Client: How can a binder grip a site made largely of loops, where hydrophobic side chains sit among polar groups and exposed backbone? My target is a cytochrome c domain-containing protein from Burkholderiales.

Target sequence: MMGWRHRLLALACAFASQSLWAQTPGAALFEAHCSACHQADGSGTVGLAPALKGAHWPTLGKDRQYLPTVLTKGLSGRIEVNGQVFVGSMPAFASQLDDAALALLAQHVRVLQNSAEGEPPYTAAELATARQTAGSPPQTRQKRQALLGLR

Starting 90-residue minibinder: LIILKIQLIIVKIKMKKIVRKKKKLRAKVKKIDAELARIGNRNKRERRRLLKRKRKLQYRIAPYVRRYMPLLFRQMELQNQIAEVEAAMQ

Computed backbone of the complex, before any changes:
């Protein structure tokens, strides 16, 4: 009877060790949908896709609706990020990804910013609210500029 | 509807080709990121050299992203148009 109990413990240890190689679901979604333009580390692409890090994010991140709005509505127009000007558009992902996936993406962006600690994780309900709220890519820019005290 | 679906397949093929063509450059960036994480701030000269190499690779990646971005918008537009047509056929 002792032998099968030790075998169960060995199996449990083997399963636990396999989890050390798994990528988080948010990191996997970011690689699939975002890193082509923003790079895996969120550093962006020169002249095309802004970095997802910078001194503006403490302000933007305080608004729990901002990231959900960007992900559900997109963002277009002229913005400045870390001293670089970007003119263009980021697509809306509302038609591509469900609310749970978008919440994992928003959370992963905060992880990339070293800002996830001490904040509640993003929820599917927060993304559902953003999805159902009227908006457009230029209006997302307008919200960004207002939050930053810019035009 | 069939025309929209054919256009979507063509766009997806073009997007996959771009991702494949830049794969070697992205792998080099990933190696640099791993080395930056390993050394941290302990060796400022090596860190600066690695960051300079990473920037040069990012400039080589940018033309691929420039071609990819309009295709991504086209893909999403086509997916929305297909969904609207299919819903209207219900």
């Amino acid at each position: 009877m002792m032998g099968w109990r030790h075998r169960l413990l060995a199996l449990a240890c083997a399963f636990a060790s396999q989890s050390l190689w798994a990528q988080t679901p948010g990191a996997a979604l970011f690689e699939a949908h975002c890193s082509a333009c923003h790079q895996a580390d969120g550093s962006g692409t020169v002249g095309l896709a802004p970095a997802l890090k910078g001194a503006h994010w403490p302000t933007l991140g305080k608004d729990r609706q901002y990231l959900p709005t960007v992900l559900t509505k997109g963002l277009s127009g002229r913005i400045e990020v870390n001293g670089q000007v970007f003119v263009g558009s980021m697509p809306a992902f509302a038609s591509q990804l469900d609310d749970a996936a978008l919440a994992l993406l928003a959370q992963h962006v905060r992880v990339l910013q070293n800002s996830a600690e001490g904040e509640p994780p993003y929820t599917a309900a927060e993304l559902a609210t953003a999805r159902q709220t009227a908006g457009s890519p230029p209006q997302t820019r307008q919200k960004r500029q207002a939050l930053l005290g810019l035009r | 509807l069939i025309i929209l679906k054919i256009q979507l397949i063509i766009v997806k093929i073009k997007m996959k080709k771009i991702v494949r063509k830049k794969k070697k450059l992205r792998a080099k960036v990933k190696k640099i990121d791993a080395e930056l994480a390993r050394i941290g701030n302990r060796n400022k000269r090596e860190r600066r050299r690695l960051l300079k190499r990473k920037r040069k690779l990012q400039y080589r990646i940018a033309p691929y992203v420039r071609r990819y971005m309009p295709l991504l918008f086209r893909q999403m537009e086509l997916q929305n148009q297909i969904a609207e047509v299919e819903a209207a056929m219900q």

Consultant: It has to cover nonpolar surface while leaving polar groups with partners. All structures and binding effects here are computed, not measured. Each step is compared with the baseline, the best design so far.

Client: What is the predicted consequence of Asp33Thr/Val65Ile/Arg66Asp in the binder?

Consultant: Greatly reduced binding, with no reliable pose. In the baseline, binder Val65 and Arg66 rest on target Leu48, while binder Asp33 lies near the similarly charged target Asp41. Disturbed packing may outweigh any relief of repulsion.

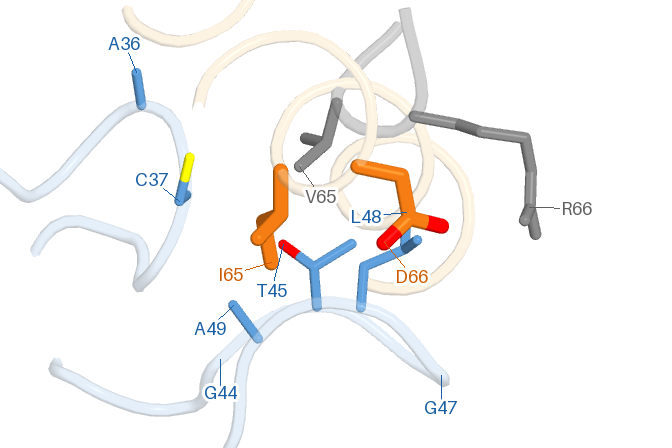
Val65Ile/Arg66Asp laid onto the earlier pose near target Cys37, Thr45 and Leu48, with old side chains gray, new ones orange and target residues blue. Each close-up shows one of several predicted models, with close polar atoms joined by dashes; the text follows the consensus of the predictions, so the two can differ.

Client: Tell me whether Lys54Ser/Tyr59Asp/Tyr68Glu improves affinity.

Consultant: No, predicted affinity drops sharply, and the binder's placement becomes uncertain. Its Lys54 originally forms a salt bridge with target Asp41, and its two tyrosines cover target Val46, Ala36 and Cys37. Carboxylates probably suit those nonpolar surfaces poorly.

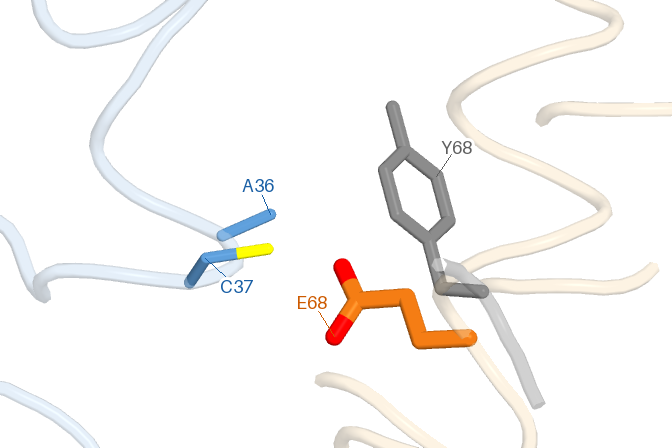
Tyr68Glu beside target Ala36 and Cys37.

Client: Is Val65Tyr/Gln79Tyr predicted to bind more strongly?

Consultant: No, it appears to bind far more weakly, without a dependable pose. Binder Val65 nestles against target Cys37, Thr45 and Leu48, whereas binder Gln79 only grazes target Gln96. Crowding at 65 is plausible, though this pair cannot establish it.

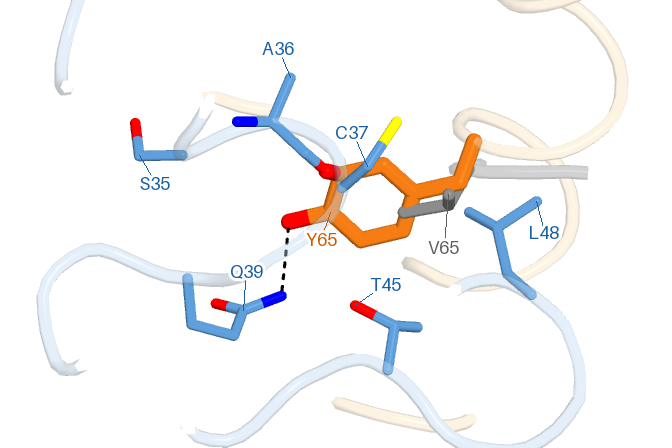
Val65Tyr among target Cys37, Thr45 and Leu48.

Client: Should I expect Lys22Met/Leu72Phe/Phe73Pro to boost binding?

Consultant: No, expect a decline. Binder position 22 loses its hydrogen bond to the backbone of target Ala36, though binder Arg26 gains one. The new Phe72 reaches target Phe93, but proline gives up packing on target Ser89, Met90 and Pro91, and may distort the binder's second helix.

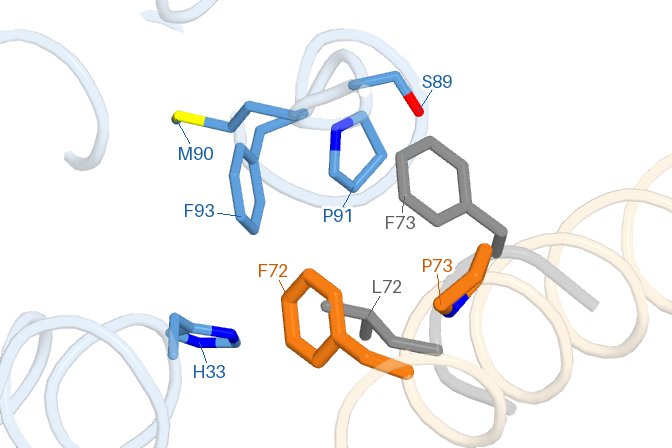
Leu72Phe/Phe73Pro near target Ser89, Met90, Pro91 and Phe93.

Client: Summarise the effect of Arg26Glu/Phe73Gln.

Consultant: Essentially unaltered predicted binding. Binder position 26 loses a salt bridge to target Glu31 and a hydrogen bond to target Ser35, and position 73 loses its packing. The contacts don't explain why this costs so little.

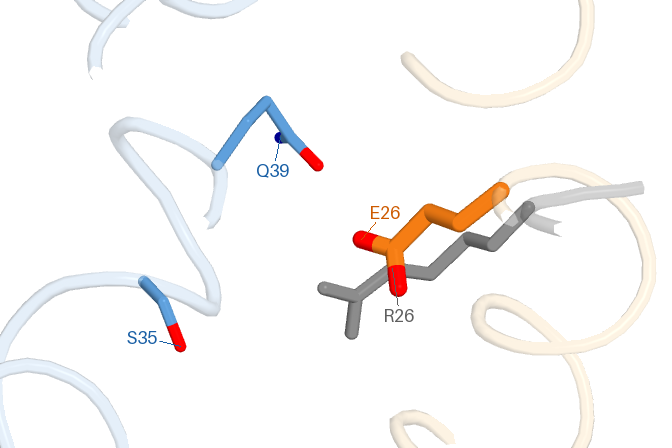
Arg26Glu near target Ser35 and Gln39, with the old binder laid onto the new pose.

Client: Does Met76Phe improve affinity?

Consultant: Yes, predicted affinity improves, and this becomes the baseline. Both side chains lie against target Pro91, Phe93 and Gln96. A rigid aromatic ring probably fits the proline and phenylalanine rings better than flexible methionine does.

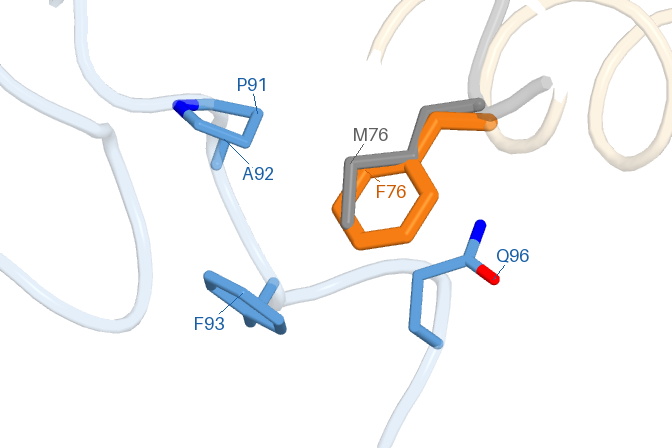
Met76Phe against target Pro91, Phe93 and Gln96.

Client: Is Val65Tyr alone predicted to bind more strongly?

Consultant: No, it appears to bind far more weakly, and no convincing complex emerges. This isolates the edit: the space between target Cys37, Thr45 and Leu48 seems to accommodate compact valine but not a long aromatic side chain.

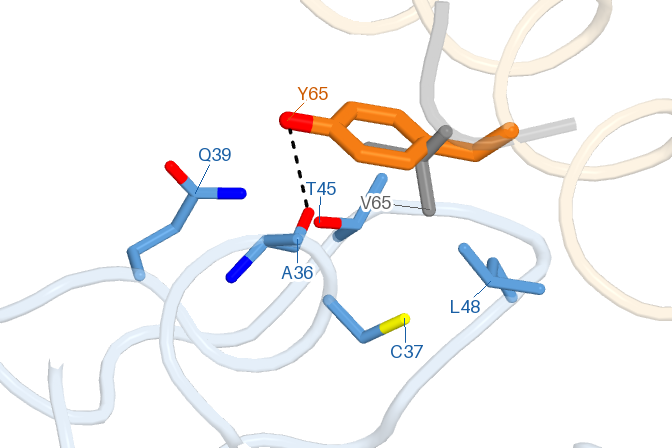
Val65Tyr beside target Cys37, Thr45 and Leu48.

Client: Should I expect a boost from Lys52Arg/Phe73His?

Consultant: No, expect little change. Histidine keeps the packing on target Ser89, Met90 and Pro91 and adds hydrogen bonds to that serine, which may merely repay the cost of shedding water. Binder position 52 makes no lasting contact either way.

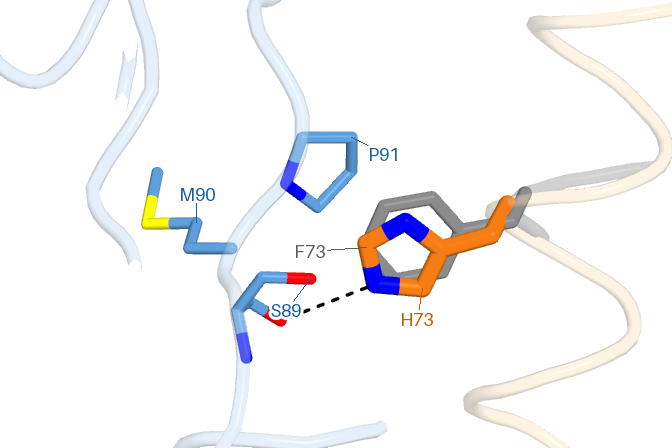
Phe73His beside target Ser89, Met90 and Pro91.

Client: What is the binding consequence of Tyr59Arg?

Consultant: About the same predicted binding. Tyrosine's contact with target Val46 disappears and arginine finds no steady partner, suggesting that this contact is dispensable.

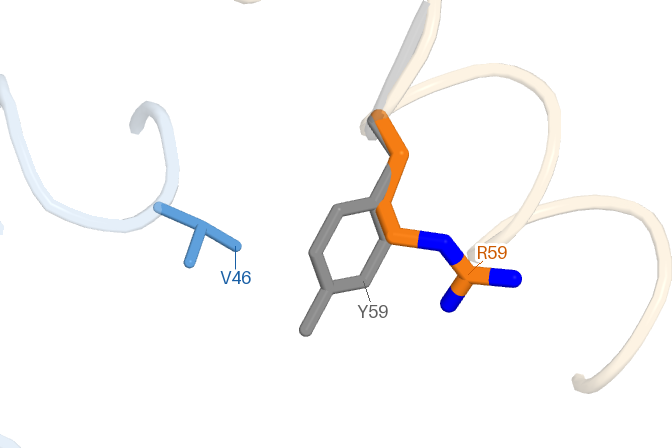
Tyr59Arg near target Val46.

Client: Tell me whether Lys22Leu/Gln79Asn improves affinity.

Consultant: Yes, computed affinity improves, and both edits join the baseline. Leucine packs against target Ala36 in place of lysine's backbone hydrogen bond, while asparagine keeps a hydrogen bond to target Gln96. Binder Lys23 gains a salt bridge to target Glu31, binder Arg26 bonds to the backbone of target Ser35 and Ala36, and binder Asp33 no longer sits close to target Asp41. The gain may reflect this wider rearrangement.

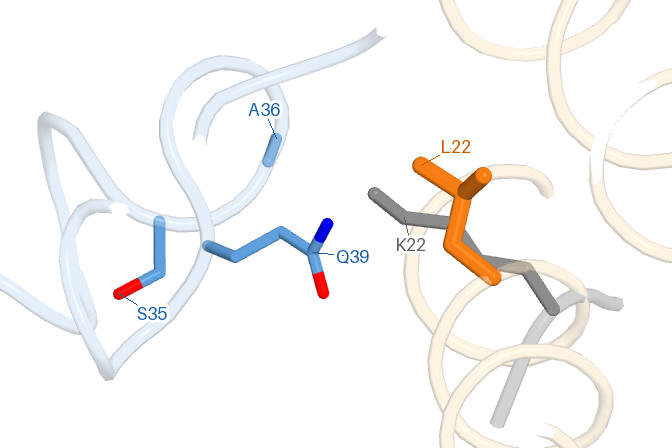
Lys22Leu near target Ser35, Ala36 and Gln39.

Client: Is Arg49Lys predicted to bind more strongly?

Consultant: No, it appears comparable. The positive charge is preserved, and neither side chain consistently reaches the target.

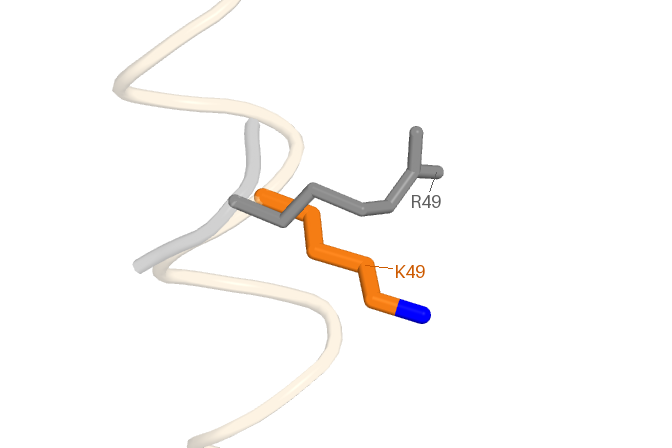
Arg49Lys, with no target residue close enough to draw.

Client: Should I expect Leu72Phe to boost binding?

Consultant: No, expect a decline. Leucine rests on target Pro91, and phenylalanine touches target Phe93 as well. The added contact doesn't explain the loss, though the larger ring may fit awkwardly.

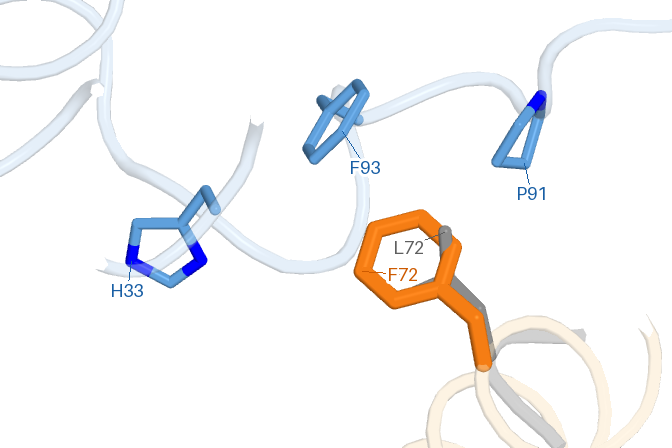
Leu72Phe near target His33, Pro91 and Phe93.

Client: Summarise the effect of Leu22Phe/Arg26Ala/Phe76Leu.

Consultant: Greatly reduced predicted binding. Alanine removes binder Arg26's hydrogen bonds to target Ser35, Ala36 and Thr45, and binder Asp33 again approaches target Asp41. Binder positions 22 and 76 keep their partners, but 76 loses its ring. No single edit can take the blame.

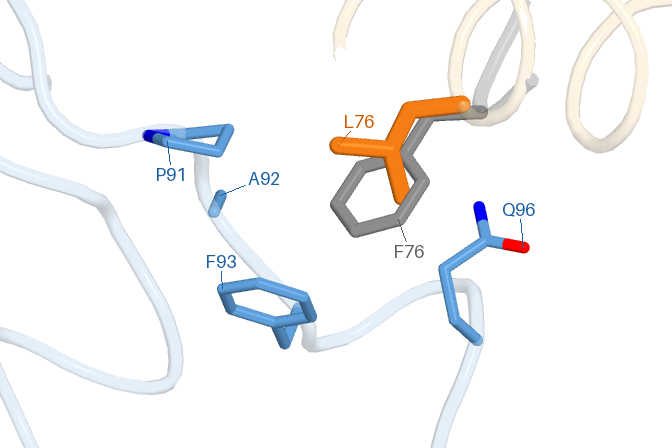
Phe76Leu against target Pro91, Phe93 and Gln96.

Client: Does Glu46Arg improve affinity?

Consultant: No, modelled affinity is steady. Neither residue holds a contact with the target, which probably explains why reversing the charge matters little.

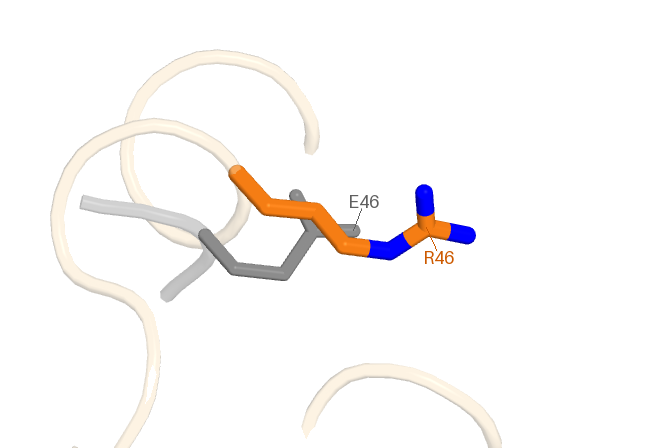
Glu46Arg, with no target residue within drawing range.

Client: Is Leu22Val/Tyr68Arg/Phe73Leu predicted to bind more strongly?

Consultant: No, it appears far weaker and cannot be placed with confidence. In the baseline, binder Leu22 and Tyr68 share target Ala36, with the tyrosine also covering target Cys37. Binder position 73 tolerates other replacements, so losing the tyrosine is a reasonable but unproven suspect.

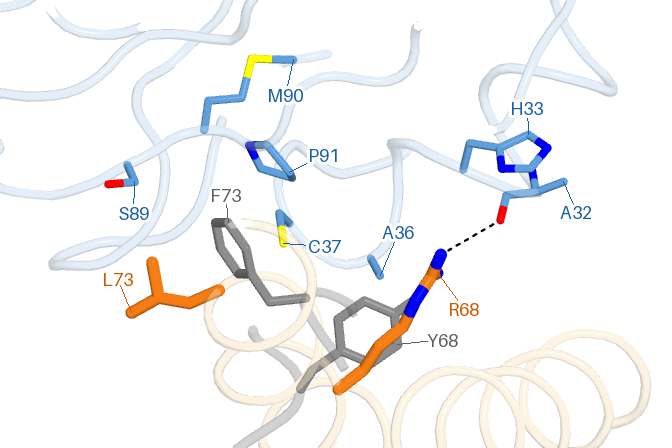
Tyr68Arg/Phe73Leu near target Ala36, Cys37, Ser89 and Pro91.

Client: Should I expect a boost from Lys16Ala/Asn43Asp?

Consultant: No, expect no real change. These positions, in the binder's first helix and a loop respectively, have no stable target contact before or after.

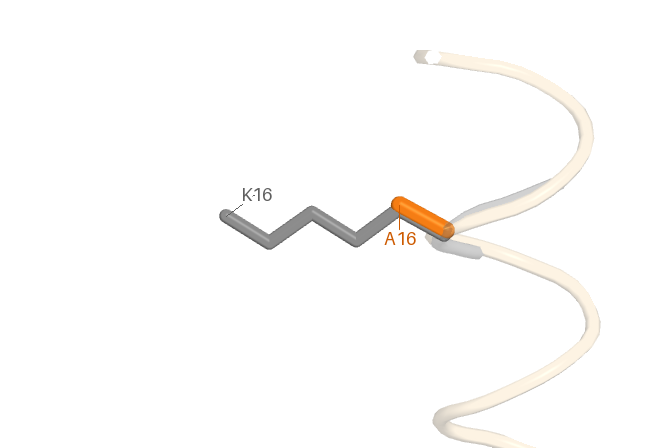
Lys16Ala, with no target residue near enough to show.

Client: What is the consequence of Leu22Val/Ala62Lys/Val65Tyr?

Consultant: Greatly reduced predicted binding, in a shifted pose. Binder Tyr65 keeps target Leu48 and bonds to the backbone of target Ser89, but leaves target Cys37 and Thr45. The new valine and lysine only brush the target, while binder Lys23 loses its salt bridge and binder Met69 its packing on target Leu48. This again suggests crowding at 65.

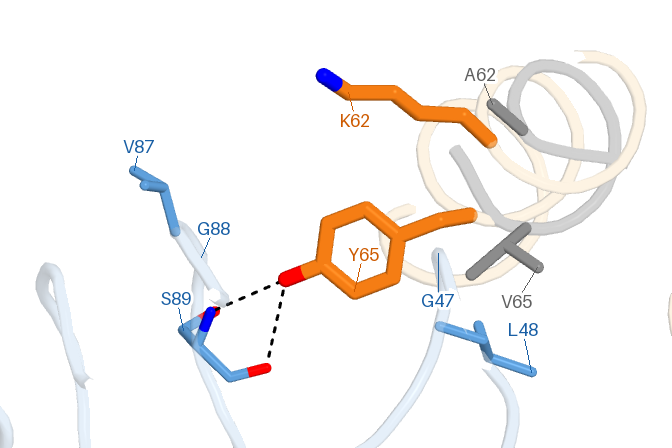
Ala62Lys/Val65Tyr near target Gly47, Leu48 and Ser89, with the old binder laid onto the new pose.

Client: Tell me whether Leu22Lys/Lys23Asn/Glu46Arg improves affinity.

Consultant: Yes, predicted affinity improves, and all three enter the baseline. Binder Lys22 still packs against target Ala36 and adds hydrogen bonds to target Gln39 and the Ser35 backbone. Binder Asn23 gives up the salt bridge to target Glu31, while binder Arg26 trades its hydrogen bonds for a salt bridge to target Asp41. Glu46Arg is neutral alone, so the rearranged first-helix contacts are the likelier cause.

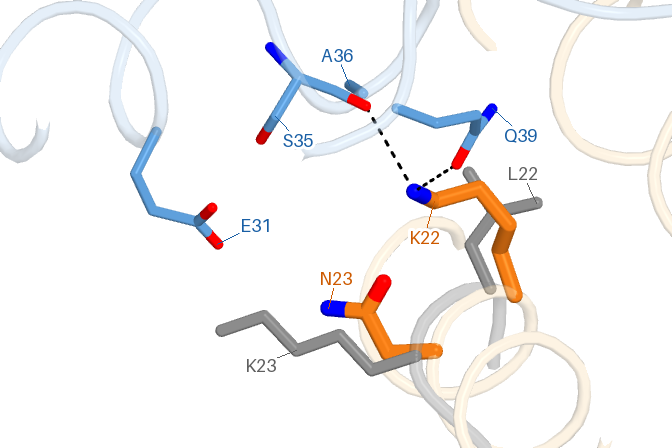
Leu22Lys/Lys23Asn near target Glu31, Ser35, Ala36 and Gln39.

Client: Which design is best overall?

Consultant: That last variant, which has a confidently modelled interface and is predicted to bind far better than the start. Its net edits are Lys23Asn/Glu46Arg/Met76Phe/Gln79Asn.

Final sequence: LIILKIQLIIVKIKMKKIVRKKNKLRAKVKKIDAELARIGNRNKRRRRRLLKRKRKLQYRIAPYVRRYMPLLFRQFELNNQIAEVEAAMQ

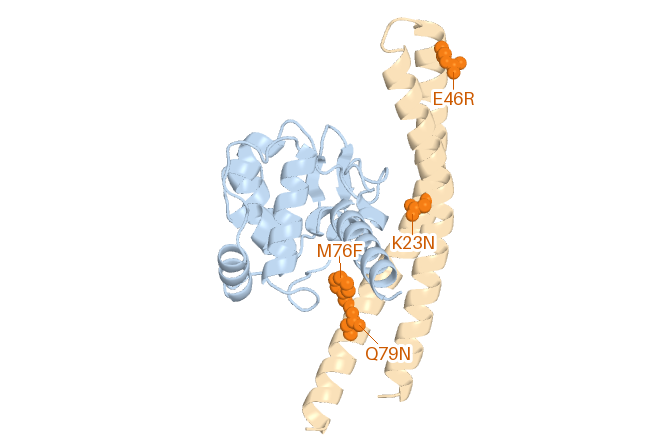
The final complex, with the target pale blue, the binder pale orange and side chains that differ from the start as orange spheres.

Client: What does this target want from a binder?

Consultant: The predictions favor a closely fitted hydrophobic face on the binder's second helix: compact Val65 against target Cys37, Thr45 and Leu48, aliphatic Leu72 on target Pro91, and aromatic Phe76 against target Pro91 and Phe93. Single edits support those three choices. Combined edits also point to keeping binder Tyr68 over target Ala36 and Cys37.

Around that face they favor polar partners, though less specifically: binder Lys22 and Arg26 toward target Ser35, Gln39 and Asp41, and binder Asn79 and Asn80 toward target Ser95 and Gln96. Binder positions 59 and 73 tolerate some change, and edits away from the interface do little alone. Avoid tyrosine at 65 and phenylalanine at 72, and be wary of charge at 68 or proline within the helix.